# Substitutions in a minibinder against ApaG

The target is the Co2+/Mg2+ efflux protein ApaG from Flavobacteriales.

Target sequence: MVTRITSGIKISVETQYKGRFVSSDGPLWVFHYHVTITNQGDRAVKLLRRQWNIWDSGAAPTEVEGDGVIGLQPEMSPGESHSYQSGCHLRSGIGYMRGAYRMRDLVTGNFFEVAIPLFQLIAPQRMN

Starting binder sequence: MSFEEVLEKLKELLEKYPEFAEAVRKNVNIEGLREEEERDKAYKILIDFAKKEGDEFVEFFDDLKKVL

Here is the predicted structure of the unmutated complex.
Amino acid sequence: MVTRITSGIKISVETQYKGRFVSSDGPLWVFHYHVTITNQGDRAVKLLRRQWNIWDSGAAPTEVEGDGVIGLQPEMSPGESHSYQSGCHLRSGIGYMRGAYRMRDLVTGNFFEVAIPLFQLIAPQRMN
Amino acid sequence: MSFEEVLEKLKELLEKYPEFAEAVRKNVNIEGLREEEERDKAYKILIDFAKKEGDEFVEFFDDLKKVL
């Protein structure tokens, strides 16, 4: 588990290797990641957008950007958390993800970014 | 960027981060970095230190991958 706090917003990430699967374009290494977002600040916030950078030793780097997470733009009052799980496919068993959320302070109306800590995506067979 | 330029950047990281230098010295044959096994060892170490030390190691990943 990796954790980072930006402007009172705590991001925690846990990963799980799901397996190696064969596709029409060759093998894919599948990982799931579970994100917990905790508002440790004193003002309500809303998650608006996500940005992911995915590094893969066997493919070109990928950037993913979009609204919300899993179809939601959660609002979090002080002390509240939001958790979700998603997946990532690599062309190798060695890589990482990192990124950011774009947030809105619901009291001030200001936008700010919250860093997602870098986490590794390494299949157990590649640990040798 | 050339392989030699990447090696110079690697030397800078090794000088700046003694724990990184020790991990590389113990586990990686730098002369063999073009071979998949040594390359993969290097990537695993780099990912570990990028997690600990941040953007400087992430930037080096992009450079290293381009020449390997």
């Amino acid at each position: 588990m990796v954790t980072r706090i930006t402007s009172g917003i705590k991001i925690s990430v846990e990963t799980q290797y799901k397996g190696r699967f064969v596709s029409s374009d060759g093998p894919l290494w599948v990982f799931h990641y579970h994100v917990t977002i905790t508002n440790q600040g004193d003002r309500a916030v809303k998650l608006l957008r996500r940005q992911w950078n995915i590094w893969d030793s066997g493919a070109a780097p990928t950037e993913v950007e979009g609204d919300g997470v899993i179809g939601l733009q959660p609002e979090m009052s002080p002390g509240e958390s939001h958790s979700y799980q998603s997946g990532c496919h690599l062309r190798s068993g060695i890589g990482y993800m990192r990124g950011a959320y774009r947030m809105r302070d619901l009291v001030t109306g200001n936008f700010f970014e919250v860093a997602i800590p870098l986490f590794q995506l390494i299949a157990p067979q590649r640990m040798n | 960027m050339s392989f030699e330029e990447v090696l110079e950047k690697l030397k800078e990281l090794l000088e700046k981060y003694p724990e990184f230098a020790e991990a590389v010295r113990k586990n990686v044959n730098i002369e063999g970095l073009r071979e998949e096994e040594e390359r993969d060892k290097a990537y695993k170490i780099l990912i570990d230190f990028a997690k600990k030390e941040g953007d400087e190691f992430v930037e080096f990943f992009d450079d290293l991958k381009k020449v390997l």

Every structure and outcome here is a computed prediction, and none comes from a measurement.

## D40W

Should I expect D40W to boost binding?

Result: No, expect a decline. In the starting design, our first reference, D40 on binder helix 3 rests against target I94 and forms a salt bridge with target R126. Tryptophan removes the charge and adds bulk, either of which could hurt. The mutant cannot be placed reliably on the target, so its contacts are unknown.

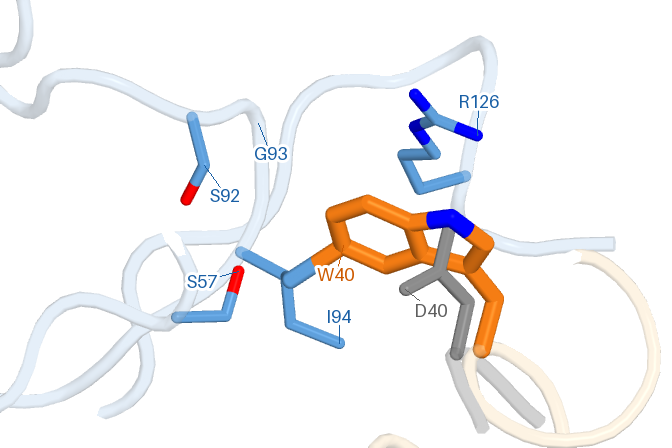
D40W near target S57, I94 and R126, with the old side chain gray, the new one orange and target residues blue. Each close-up shows one of several predicted models, with close polar atoms joined by dashes; the description keeps to bonds found in a majority of the models.

## K44H

True or false: K44H would boost the binder's affinity for the target.

Result: False; predicted affinity goes down. K44, on binder helix 3, lies against target I94, R126 and M127 and hydrogen-bonds to the R126 backbone. Histidine is shorter and mostly uncharged, so it may not reach that backbone, although the mutant's pose is too uncertain to tell.

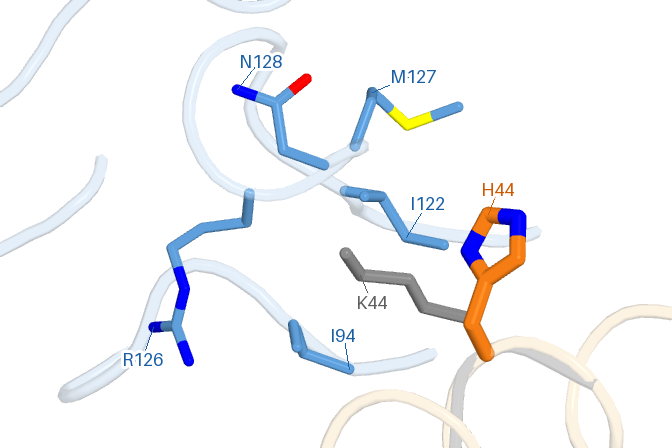
K44H laid onto the reference's pose, beside target I94, I122, R126 and M127.

## K51Q

What is the expected affinity change for the K51Q mutant?

Result: An increase. K51, on binder helix 3, touches target L118 and hydrogen-bonds to target Q120. Glutamine keeps the L118 contact, adds one with target V2 and bonds to the Q120 backbone instead. A neutral amide may suit this partly hydrophobic patch better than a positive charge. This mutant becomes the reference.

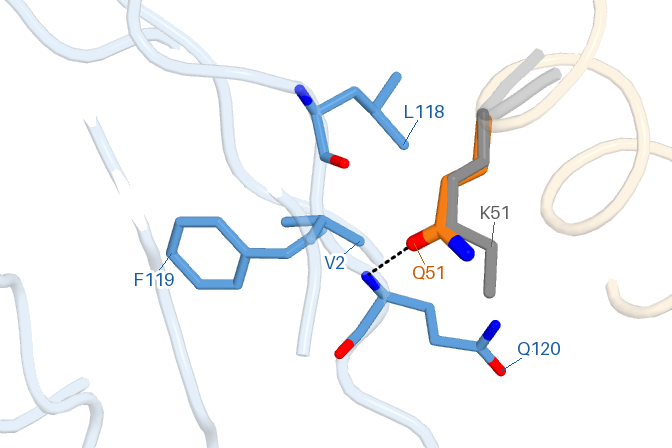
K51Q among target V2, L118, F119 and Q120.

## D62V

Should I expect D62V to strengthen binding?

Result: No, expect it to weaken. D62, on binder helix 4, only grazes target W55, and valine only grazes target Y96. Nearby, binder K65 loses its hydrogen bond to the backbone of target D56. That loss, or valine's low preference for helices, may matter more than the faint direct contacts.

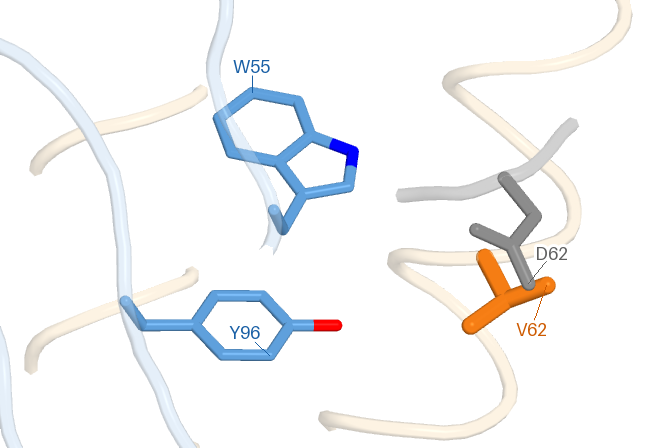
D62V with target W55 and Y96.

## E36D and F61R

True or false: E36D with F61R would raise affinity.

Result: False; predicted affinity falls sharply. E36, on binder helix 3, has no lasting contact with the target, whereas F61, on helix 4, sits against target W55 and Y96. Forcing a charge into that aromatic patch is the likelier cause, but the substitutions come together and the mutant has no dependable pose.

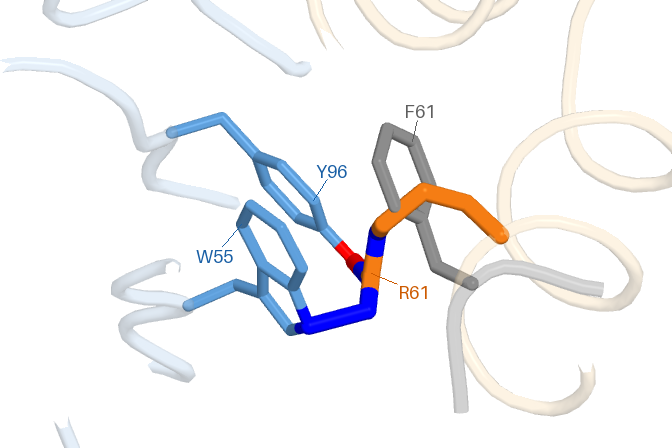
F61R with target W55 and Y96.

## D55E

What affinity change is expected from D55E?

Result: None to speak of. D55, on binder helix 4, forms a salt bridge with target R98, and glutamate does the same. The flexible arginine seems able to pair with an acid of either length. The reference keeps D55.

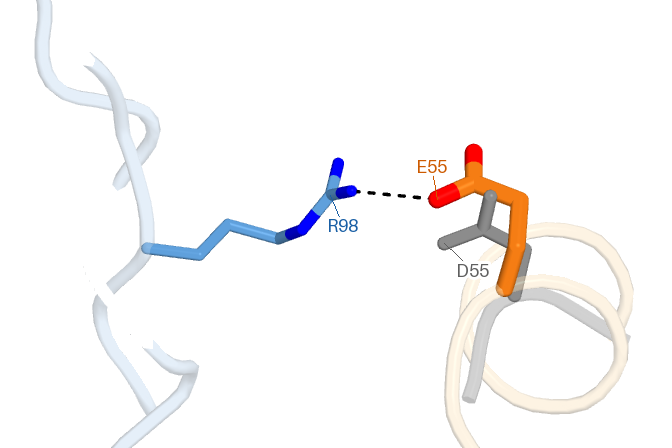
D55E beside target R98.

## K44L and I47L

Should I expect K44L with I47L to boost binding?

Result: No, a decline is predicted. Leucine at binder position 44 still touches target I94 and I122 but loses lysine's contact and backbone hydrogen bond with target R126. One turn along helix 3, L47 keeps isoleucine's contacts with target G95, Y96 and Q120, adds I122, and bonds to Q120 through its own backbone. Binder Q51 also settles against Q120. The loss at R126 may outweigh these gains, though neither substitution is tested alone.

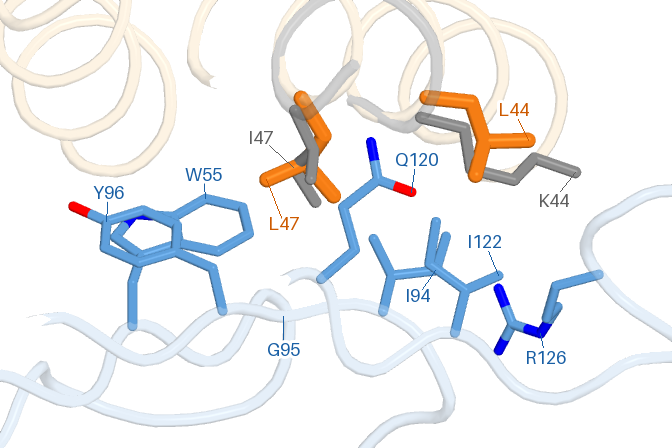
K44L and I47L among target I94, G95, Y96, Q120, I122 and R126.

## K65E

True or false: K65E would improve the binder's affinity.

Result: True, predicted affinity goes up. K65, on binder helix 4, lies against target W55 and S57 and hydrogen-bonds to the backbones of target D56 and A59. Glutamate keeps only the W55 contact and adds a hydrogen bond there, presumably to the indole NH.

Elsewhere, binder D40 bonds to target S57, binder I47 meets target W55 and binder A50 meets target L118. Binder Y43 and Q51 lose contact with target S57 and L118, respectively, and the salt bridge from binder D55 to target R98 breaks. The benefit may therefore reflect a wider adjustment. The reference now carries K51Q and K65E.

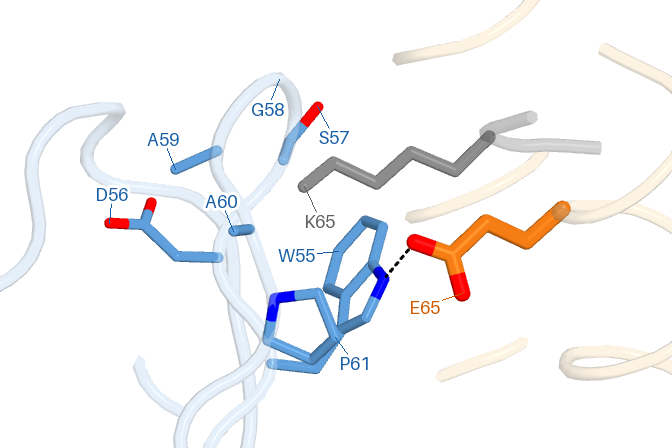
K65E beside target W55, D56, S57 and A59.

## D48R

What is the expected affinity change for the D48R mutant?

Result: Essentially none. At position 48, on binder helix 3, aspartate and arginine alike only brush target Q120, which may be why reversing the charge matters little. Binder D40 loses its hydrogen bond to target S57 at no evident cost. The reference keeps D48.

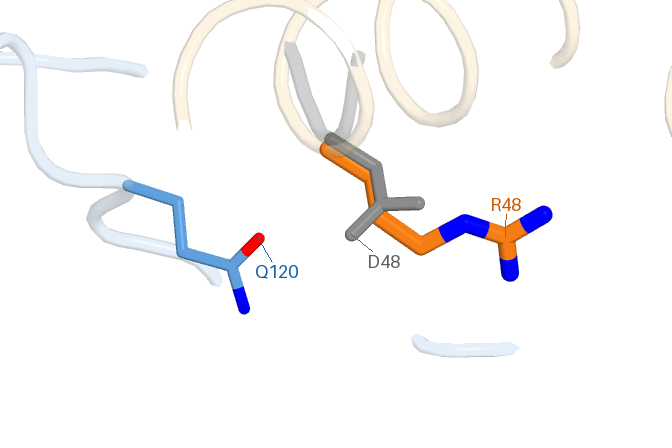
D48R near target Q120.

## F61L and E65K

Should I expect F61L with E65K to boost binding?

Result: Yes, a large boost is predicted. Binder L61 nestles against target W55 and Y96, as phenylalanine does. The restored K65 gives up glutamate's hydrogen bond to W55 but regains target S57 and the backbones of target D56 and A59. Binder Y43 and Q51 recover their lost contacts, and binder D48 bonds to target Q120. Binder D40 and A50 let go of target S57 and L118, and binder D55 loses a salt bridge with target R4.

This mutant differs from the earlier K51Q reference only by F61L, so leucine accounts for the gain over that design. Its smaller side chain may fit the aromatic patch more comfortably. The new reference carries K51Q and F61L.

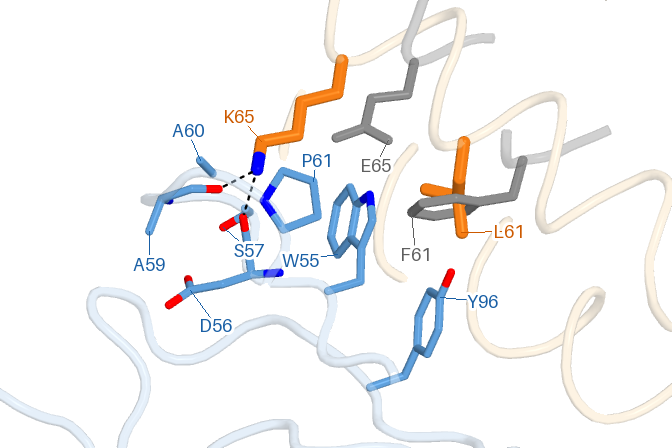
F61L and E65K with target W55, D56, S57, A59 and Y96.

## K44G and I47L

True or false: K44G with I47L would increase affinity.

Result: False; modelled affinity drops. Glycine at binder position 44 barely reaches target I122 and loses target I94 and R126, including the backbone hydrogen bond. Binder L47 trades target W55 for I122, binder A50 gains target L118, and binder V58 shifts from target R98 to Y96. Removing lysine plausibly hurts, and glycine can loosen a helix. However, I47L also accompanies K44L in the earlier decline, so it may share the blame.

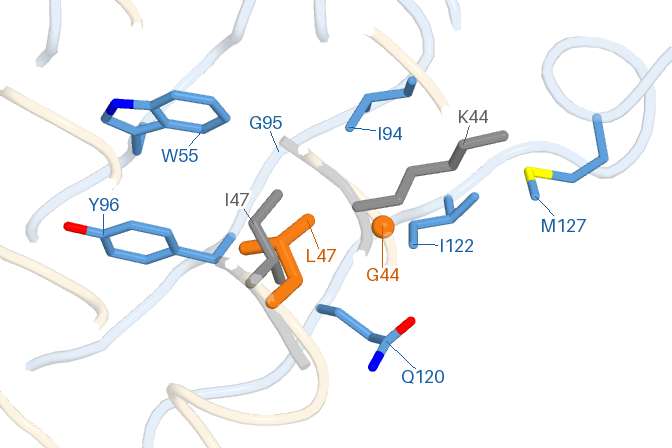
K44G and I47L among target W55, I94, Y96, Q120 and I122.

## L61G and K65R

What affinity change is expected from L61G with K65R?

Result: A decrease. Without a side chain, binder position 61 loses target Y96 and scarcely meets target W55. Binder R65 keeps lysine's contacts except the bond to the target D56 backbone. Binder Q51 gains hydrogen bonds to target L118 and Q120 while leaving V2, and binder V58 reaches target Y96. Uncovering the aromatic patch seems the likeliest cost, though the two substitutions cannot be separated.

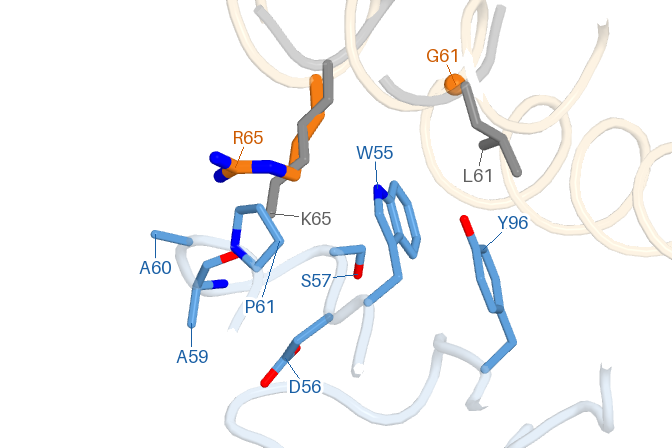
L61G and K65R with target W55, D56, S57, A59 and Y96.

## Y43D

Should I expect Y43D to tighten binding?

Result: No, expect weaker binding. Y43, on binder helix 3, leans on target W55 and S57, while aspartate reaches only W55. Binder K65 swaps its packing against S57 for a hydrogen bond to that residue's backbone. A small, charged group probably replaces tyrosine's broad ring poorly.

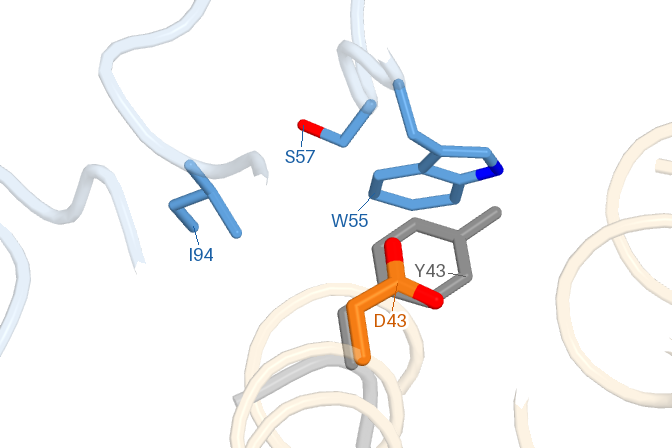
Y43D near target W55, S57 and I94.

## Q51E

True or false: Q51E would boost affinity for the target.

Result: False; predicted affinity stays about level. Glutamate at binder position 51 keeps glutamine's contacts with target V2, L118 and Q120 but lacks its hydrogen bond to the Q120 backbone. This suggests that their shared shape matters more than that bond. The reference keeps Q51.

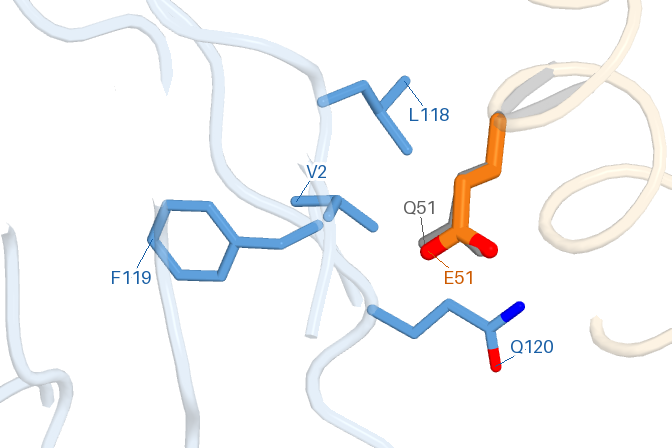
Q51E among target V2, L118, F119 and Q120.

## Y43V

What is the expected affinity change for the Y43V mutant?

Result: A decrease. Valine at binder position 43 touches target W55 but loses tyrosine's contact with target S57, while binder K65 gains a bond to the S57 backbone. Hydrophobicity alone appears insufficient here, and the ring's reach probably counts too.

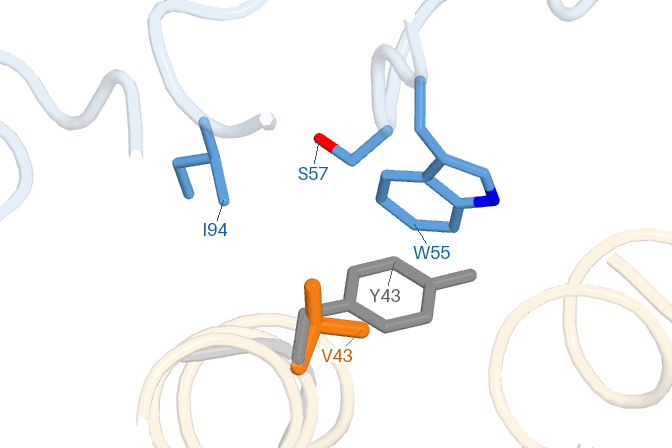
Y43V near target W55, S57 and I94.

## Y43K

Should I expect Y43K to boost binding?

Result: No, expect a steep decline. Lysine at binder position 43 hydrogen-bonds to target S57 but gives up tyrosine's packing against target W55 and S57. The backbone of binder L61 gains a bond to W55, and binder K65 exchanges its S57 packing for a bond to that backbone. Aspartate and valine both keep the W55 contact and cost less, so losing it may explain the larger drop.

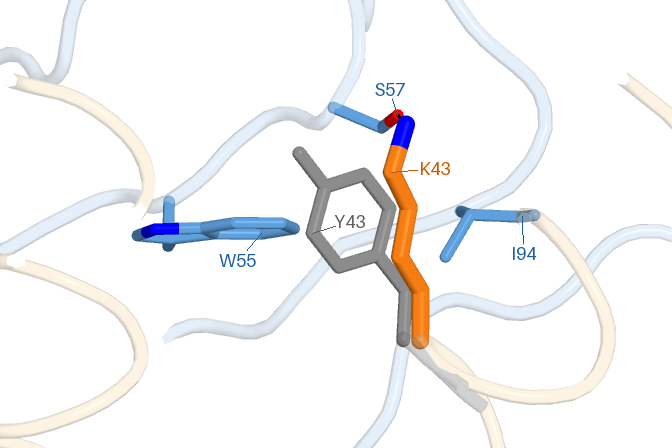
Y43K near target W55, S57 and I94.

## The final design

The best design carries K51Q and F61L. It is predicted to bind far better than the starting design, and its interface is modelled with confidence.

Final binder sequence: MSFEEVLEKLKELLEKYPEFAEAVRKNVNIEGLREEEERDKAYKILIDFAQKEGDEFVEFLDDLKKVL

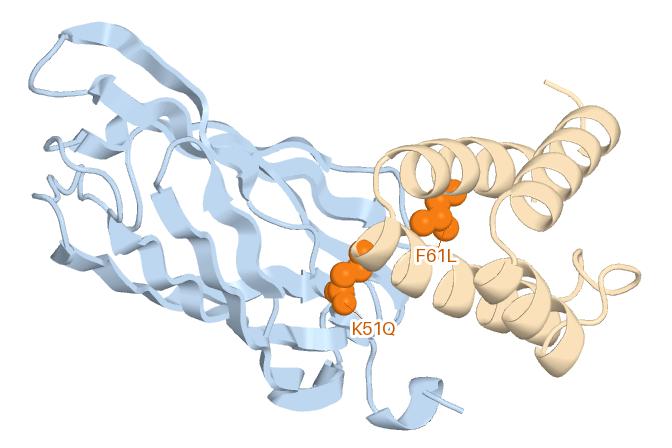
The whole final complex, with the target pale blue, the binder pale orange and the side chains changed by K51Q and F61L as orange spheres.

## What ApaG wants from a binder

The predictions favor a binder whose helices 3 and 4 cover target W55 and Y96 with well-fitted, largely nonpolar side chains. Tyrosine does best of the residues tried at binder position 43, and leucine surpasses phenylalanine at 61. Binder I47 extends this surface to target G95 and Q120.

Around that core, they favor keeping binder D40 and K44, which engage the charge and backbone of target R126, respectively. Binder position 51 suits glutamine or glutamate against target V2 and L118, and position 55 takes either acid opposite target R98. Binder D62, which hydrogen-bonds to target W55 in the final design, is preferred to valine, while position 48 tolerates arginine in the one setting tried. At binder position 65, glutamate beats lysine alongside F61 but is untested alongside L61.

The predictions argue against charged or small residues at binder position 43, tryptophan at 40 and histidine at 44. Arginine or glycine at 61, and leucine or glycine at 44, also look best avoided, though that evidence comes only from paired substitutions.